A glycine, with no side chain at all, lay in the middle of the helix face where this nanobody met its target, the ribonuclease P protein component from Dermabacteraceae. Structures and outcomes alike were computed, and no affinity was measured.

Target sequence: MRAASRLRHNDDFRLTTRQGVSAARSHVVVHLAILSSPEVKRIQEEPRVGFVVSKKVGNSVVRSRTKRRLREIMRARLDRLPAYATVVVRTRAGINDIGHDTLVSEVDSALTSALGKLAKRNATHEGTRG

Starting nanobody: QVQLQESGGGLVQAGGSLRLSCTTSGLTFSNTLMSWFRQAPGEEREFVGAIVAKDGNTDYADSVKGRFTISRDNAKNTFYLQMNSLKTEDTAVYYCAALRLSGGGPPERWFYWGQGTQVTVSS

Modelled complex:
Amino acid sequence: MRAASRLRHNDDFRLTTRQGVSAARSHVVVHLAILSSPEVKRIQEEPRVGFVVSKKVGNSVVRSRTKRRLREIMRARLDRLPAYATVVVRTRAGINDIGHDTLVSEVDSALTSALGKLAKRNATHEGTRG
Amino acid sequence: QVQLQESGGGLVQAGGSLRLSCTTSGLTFSNTLMSWFRQAPGEEREFVGAIVAKDGNTDYADSVKGRFTISRDNAKNTFYLQMNSLKTEDTAVYYCAALRLSGGGPPERWFYWGQGTQVTVSS
């Protein structure tokens, strides 16, 4: 995954998780926000993705492998994200016990759900985004 | 110019089925999340479900899961909502909506609405 597609700063992680929409599945939570308002410090049109791997997942080797699995899955899905999107993928318990196809299915389902929730949010406000 | 046009609405008895269509123009279809919403009089618009055009991944509101199916025909730039086992509480104006999934130029408008089609379910 290119450096420009990585969410890097704690403030952007916090904005995405606290102000964005979210969808949970058995082993992942996907947070999605549009960070395009004038109050945002780091506005970027290209989507960015960050990962939160809990220490409960395992030791540093296990956590690094888990993060690599999620990064590879999300690298192939950048074209599903609207402009100015930020995504945070958070692990849940048991993620090391499931196969690749199951994890992909959960990420795809959660991402689709988060996108739908973003669409609902826009419908409620009837707003134009800049 | 982006246009979305719903069709297929009408009157149907409870337990029946109906298929709505949403034809799109002015969008790069493969870079679209298509959503269906509905709105009964005096209510806010309710999310019904969504599909990612590129790969067909779907999500549905709990109230319709198992009864409604969203699909697409990429060659026709068309999305469908198949509604089965209809209930009187499904009566609403149904809207298709499109969210652009890839960016380019100023993002002044990410989200587009159709004009709506009436679905009435009689007991």

Numbering runs sequentially along each chain and follows no antibody scheme. The glycine was target Gly116, and binder residues Phe37, Phe47 and Trp113, all from the framework, lay along its helix. The nanobody's CDR2 and CDR3 loops also reached a neighbouring target loop carrying Asp79 and Arg80. The starting nanobody served as the first working design.

## Step 1: N31H, A50S, L101W, G105R

If I had to sum up the prediction for N31H, A50S, L101W and G105R, it would be "far worse". Binder Leu101 had rested against target Arg80 and Leu115, while the other three residues only grazed the surface. The variant could not be placed reliably. Tryptophan may have been too bulky at 101, but no mutation was isolated, and none was kept.

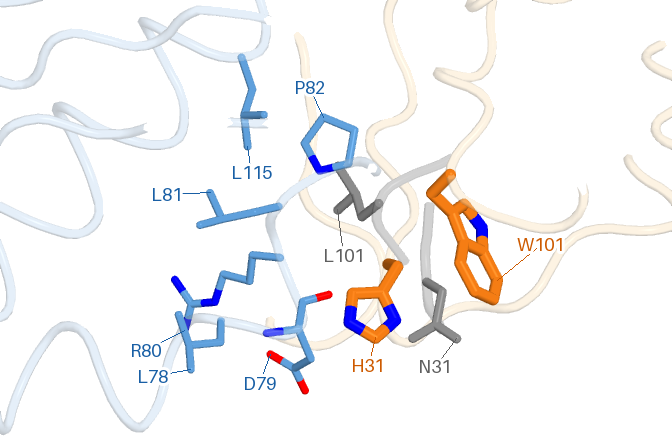
L101W and N31H, overlaid on the earlier pose, with old side chains gray, new ones orange and target residues, including Asp79, Arg80 and Leu115, blue. The close-ups each come from a single predicted structure, whose polar contacts are dashed; the discussion ignores those that don't recur across predictions.

## Step 2: D59N

The predicted grip of the D59N variant loosened. Asp59, in CDR2, had formed a salt bridge with target Arg25, hydrogen-bonded to target Ser113 and leaned on the adjacent Thr112. With asparagine, no dependable binding arrangement emerged. The amide is similar in size but neutral, which suggested that the charge mattered. Asp59 stayed.

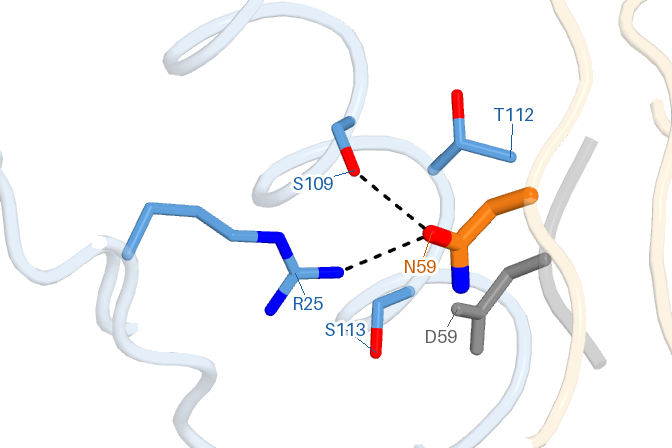
D59N beside target Arg25, Thr112 and Ser113.

## Step 3: D59Q

If D59Q was introduced instead, binding was expected to weaken. This variant also lacked a trustworthy pose, so nothing could be compared with the aspartate's links to target Arg25 and Ser113. A longer neutral side chain apparently did not replace the carboxylate, and the mutation was dropped.

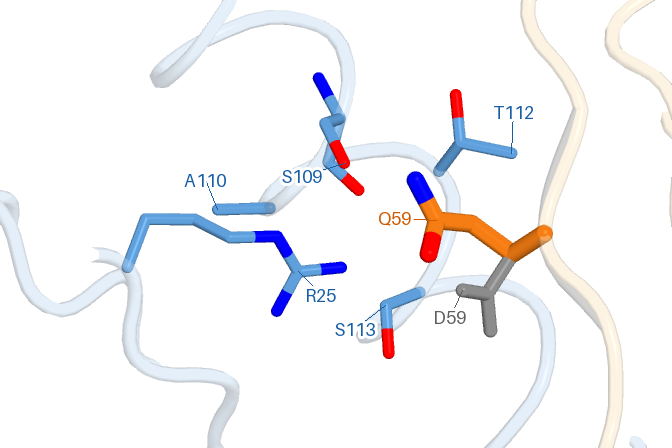
D59Q, laid onto the earlier pose, near target Arg25, Thr112 and Ser113.

## Step 4: L33F

With L33F, computed binding came out far stronger than for the working design. Leu33, in CDR1, had contacted target Leu115, and phenylalanine extended that contact to Gly116. A glycine leaves a shallow hollow on a helix, which a flat aromatic ring plausibly covered better than leucine could.

Elsewhere, binder Leu101 gained contact with target Leu81 and Pro82, while binder Val52 eased away from target Thr112. L33F entered the working design.

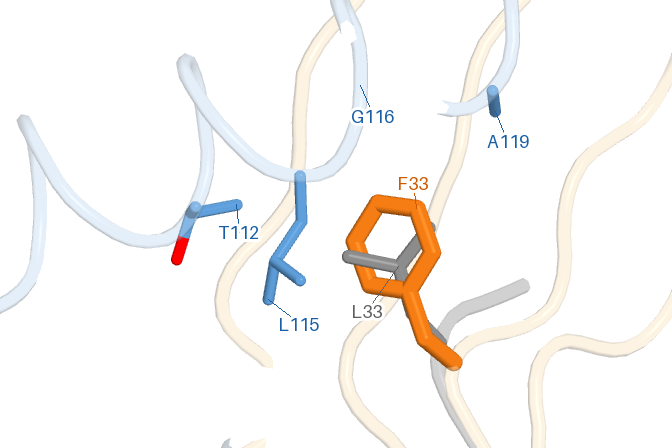
L33F with target Thr112, Leu115, Gly116 and Ala119.

## Step 5: L99I

L99I was predicted to render the binder less potent at binding than the working design. Leu99, in CDR3, had sat against target Pro82. Isoleucine held that contact and added target Ala119, so the contacts did not explain the loss. Branching close to the backbone may have suited the loop poorly. Leu99 remained.

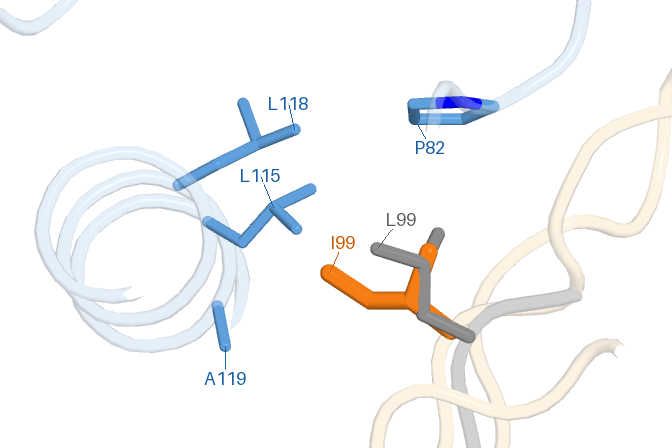
L99I among target Pro82, Leu115, Leu118 and Ala119.

## Step 6: N31D, D55N, S102G, G105N

In a word, the modelled result of N31D, D55N, S102G and G105N was "worse". Binder Asp55 had formed a salt bridge with target Arg80, which Asn55 only brushed. Binder Gly102 preserved the backbone hydrogen bond to target Leu81 but lost serine's contact with Asp79. Positions 31 and 105 stayed marginal.

Losing the salt bridge may have outweighed any relief from the like charge of target Asp108 nearby, although the four effects could not be separated. The set was discarded.

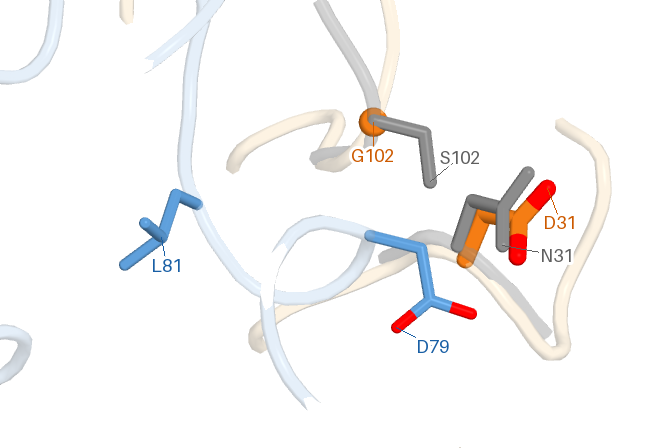
S102G and N31D with target Asp79 and Leu81.

## Step 7: F33Y, T58V, L101F, F111L

The modelled grip of the variant carrying F33Y, T58V, L101F and F111L loosened greatly, and the pose shifted. Binder Tyr33 added hydrogen bonds to the target backbone at Thr112 and Gly116, while position 58 stayed peripheral. In CDR3, Phe101 traded target Pro82 for Asp79, Ser102 lost its packing against target Asp79, and Leu111 kept target Ala119 but lost Asn122.

The new hydrogen bonds did not rescue the combination, perhaps because the larger side chains displaced the binder. The working design was unchanged.

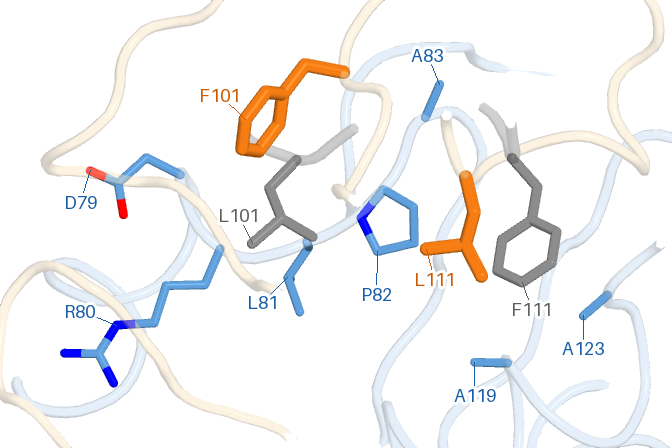
L101F and F111L with target Asp79 to Ala83, Ala119 and Ala123.

## Step 8: L99D

If L99D went into the binder, predicted binding weakened. Aspartate gave up leucine's contact with target Pro82 and only skimmed target Asn122. A short, charged side chain was probably a poor partner for the nonpolar proline ring, and it gained no salt bridge in return. It was not kept.

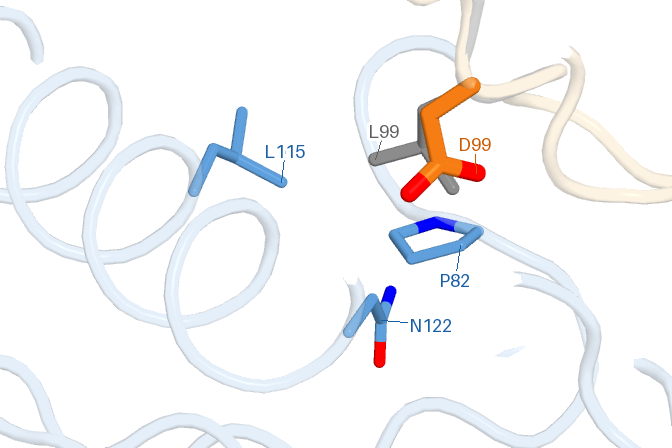
L99D near target Pro82, Leu115 and Asn122.

## Step 9: T58V, L99P, R100G, S102G

With T58V, L99P, R100G and S102G, modelled binding came out far weaker than for the working design. The binder settled differently: its Pro99 still met target Pro82, but Gly102 lost the backbone hydrogen bond to target Leu81, and Gly100 formed one with target Ala83. Binder Val58 had no lasting contact.

New contacts from binder Asn31, Phe111 and Trp113 did not compensate. A proline and two glycines probably reshaped CDR3, since both residue types alter backbone preferences. All four mutations were set aside.

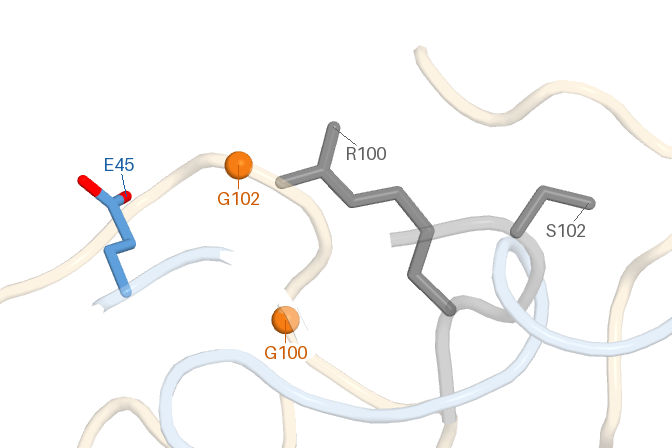
S102G and R100G with target Glu45, the old binder laid onto the new pose.

## Step 10: F111M

F111M was expected to make the binder more potent at binding than the working design. Phe111, in CDR3, had lain against target Ala119 and Asn122, and methionine met the same residues, so no new partner accounted for the gain. A slimmer, flexible side chain may have fitted this part of the helix more easily than a rigid ring. F111M joined L33F in the working design.

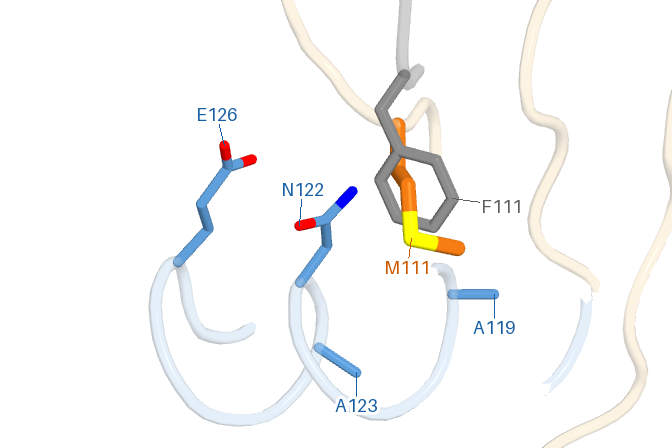
F111M beside target Ala119, Asn122, Ala123 and Glu126.

## Step 11: W110L

My one word for the predicted effect of W110L would be "neutral". Trp110, in CDR3, had contacted target Ile34 and Asn122. Leucine retained both and also reached target Leu118. The large indole ring therefore seemed dispensable, with a smaller nonpolar side chain serving about as well. The working design kept Trp110.

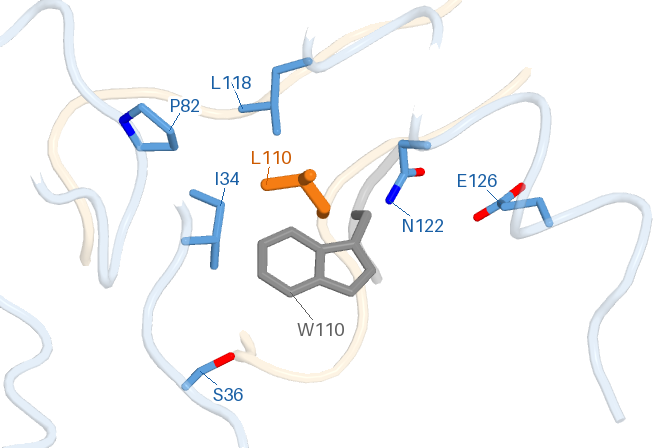
W110L with target Ile34, Leu118 and Asn122.

## Step 12: V52T, P106G, W110K, M111K

Under V52T, P106G, W110K and M111K, the binder's computed grip loosened sharply, and no credible pose remained. Binder Trp110 and Met111 had covered target Ile34, Ala119 and Asn122, binder Pro106 had rested on target Glu45, and binder Val52 had hardly engaged. Burying two lysines against a largely nonpolar patch would be costly, making them plausible but unproven causes. Nothing was carried forward.

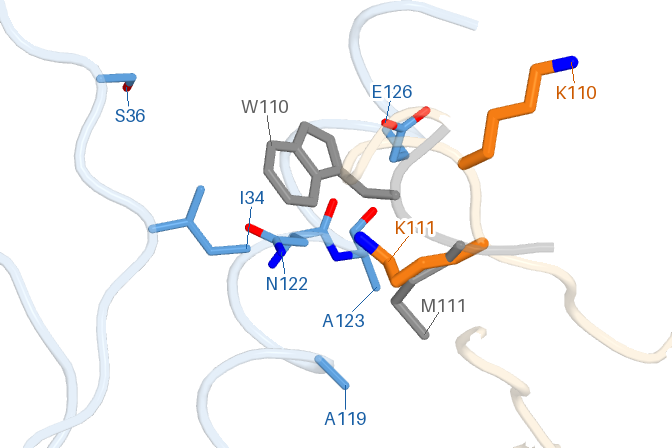
M111K and W110K near target Ile34, Ala119, Asn122 and Glu126.

## Step 13: S102Y

If S102Y was introduced, binding was predicted to stay about the same. Binder Ser102 had touched target Pro47 and Asp79, whereas tyrosine lay along target Glu45, Glu46 and Pro47. Binder Leu99 also lost contact with target Pro82.

The backbone hydrogen bond from position 102 to target Leu81 survived, which may explain why such a different side chain was tolerated. Ser102 stayed in the working design.

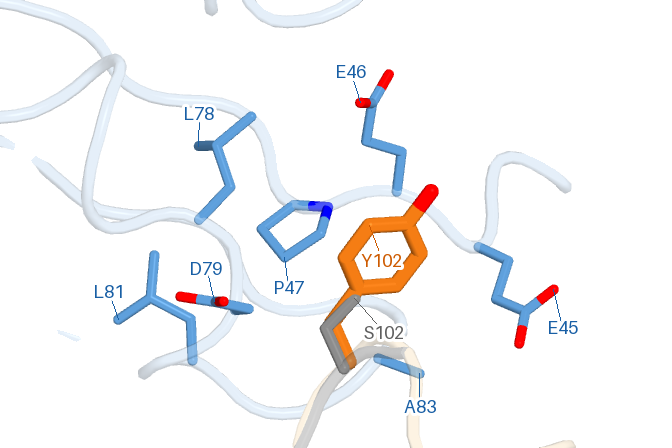
S102Y with target Glu45, Glu46, Pro47, Asp79 and Leu81.

## Step 14: S35D

With S35D, predicted binding came out far weaker than for the working design. Binder Ser35 had made only glancing contact with target Ala119, yet the aspartate variant had no reliable pose. The likely problem was a charge confined near the helix without a partner. Light contact evidently did not mean freedom to mutate, and Ser35 was retained.

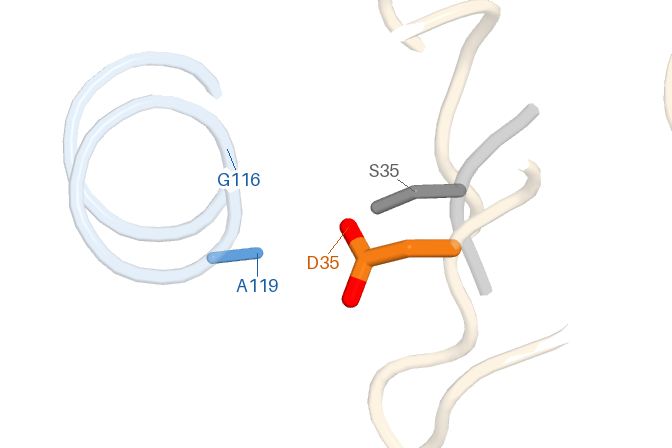
S35D beside target Gly116 and Ala119.

## Step 15: K54Y

K54Y rendered the binder, as modelled, less potent at binding than the working design. Lys54, in CDR2, had formed a salt bridge with target Asp79. Tyrosine leaned on target Arg80 instead, and binder Val52 regained contact with target Thr112. That packing apparently did not repay the lost charge pair, so Lys54 stayed.

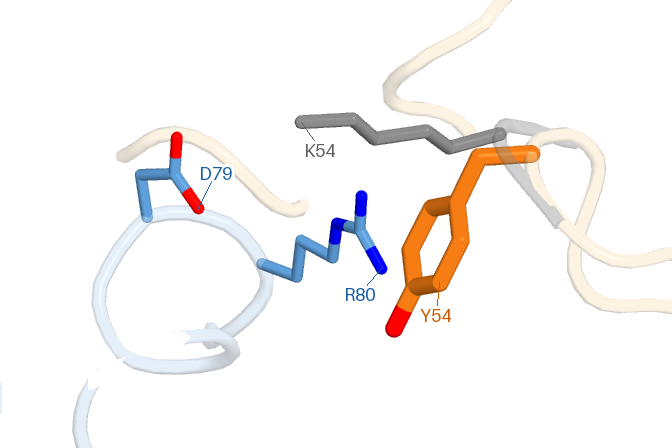
K54Y with target Asp79 and Arg80.

## Step 16: D59N

Summed up in a word, the prediction for D59N, now alongside L33F and F111M, was "worse". In this working design, binder Asp59 simply rested against target Ser113, and asparagine did likewise, leaving the loss unexplained by contacts. A longer-range attraction to target Arg25 would fit this result as well as steps 2 and 3. Asp59 was kept.

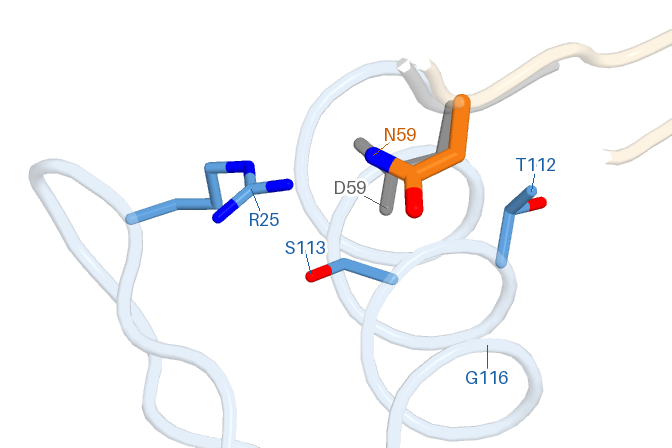
D59N near target Arg25, Thr112, Ser113 and Gly116.

## Step 17: F33I, V52Y, P106R, P107L

The expected grip of the variant with F33I, V52Y, P106R and P107L loosened by a wide margin. In a shifted pose, binder Ile33 reached target Leu115 but no longer Gly116. Binder Tyr52 met target Arg80, while binder Lys54 and Asp55 lost their packing against that target loop. Binder Leu107 found no steady partner.

Salt bridges appeared from binder Arg106 to target Glu45 and from binder Glu44 to target Lys120, but did not offset the losses. Step 4 suggested that removing the ring at 33 contributed, although its share was unknown. The set was dropped.

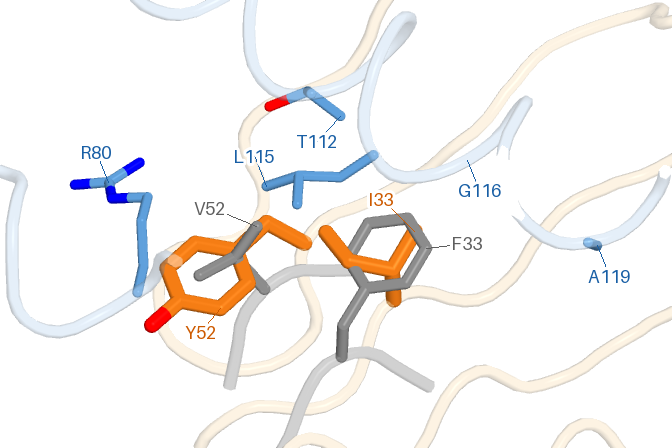
F33I and V52Y with target Arg80, Thr112, Leu115 and Gly116.

## Step 18: L99M, S102A, W110L, M111L

With L99M, S102A, W110L and M111L, computed binding came out stronger than for the working design. Binder Met99 spanned target Pro82 and Ala119. Binder Ala102 kept the backbone hydrogen bond to target Leu81 and added another to Asp79. Binder Leu110 again picked up target Leu118, and binder Leu111 preserved the contacts with target Ala119 and Asn122.

No single mutation could take the credit. W110L alone had been neutral, and isoleucine at 99 had reached the same partners as methionine yet fared worse. The four may have fitted CDR3 more closely together, and all were adopted.

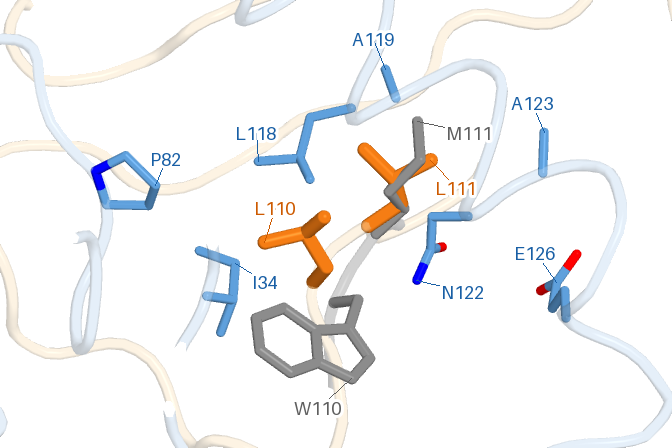
W110L and M111L with target Ile34, Leu118, Ala119 and Asn122.

## The final design

The best design overall carried L33F, L99M, S102A, W110L and F111L. It was predicted to bind far better than the starting nanobody, and its interface was modelled with confidence.

Final sequence: QVQLQESGGGLVQAGGSLRLSCTTSGLTFSNTFMSWFRQAPGEEREFVGAIVAKDGNTDYADSVKGRFTISRDNAKNTFYLQMNSLKTEDTAVYYCAAMRLAGGGPPERLLYWGQGTQVTVSS

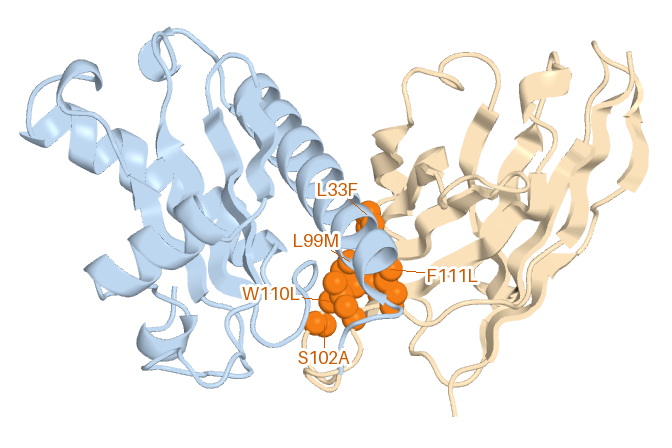
The whole final complex, with the target pale blue, the binder pale orange and side chains that differ from the start as orange spheres.

## What the target wanted

The predictions favored nonpolar coverage of the target helix from Leu115 to Ala123. Phenylalanine at binder position 33, over target Leu115 and Gly116, gave the largest gain from a single mutation. Framework Phe37, Phe47 and Trp113 continued that surface, and binder Arg45 paired with target Glu126, although none of these four was varied.

In CDR3, the predictions favored medium-sized nonpolar side chains: methionine or leucine at 99 against target Pro82, leucine at 101 along target Arg80 to Pro82, and methionine at 111, or leucine in the final combination. Position 110 accepted leucine or tryptophan against target Ile34. Position 102 accommodated serine, tyrosine or alanine, each preserving the backbone hydrogen bond to target Leu81.

In CDR2, they favored keeping the charges: Lys54 opposite target Asp79, Asp59 beside target Ser113 and, on less direct evidence, Asp55 opposite target Arg80.

They disfavored aspartate at binder positions 35 and 99, isoleucine at 99, neutral amides at 59 and tyrosine at 54. Lysines at 110 and 111, aromatic rings at 101, replacements for Phe33, and new glycines or prolines in CDR3 also merited caution, though each was tried only within a group that fared poorly.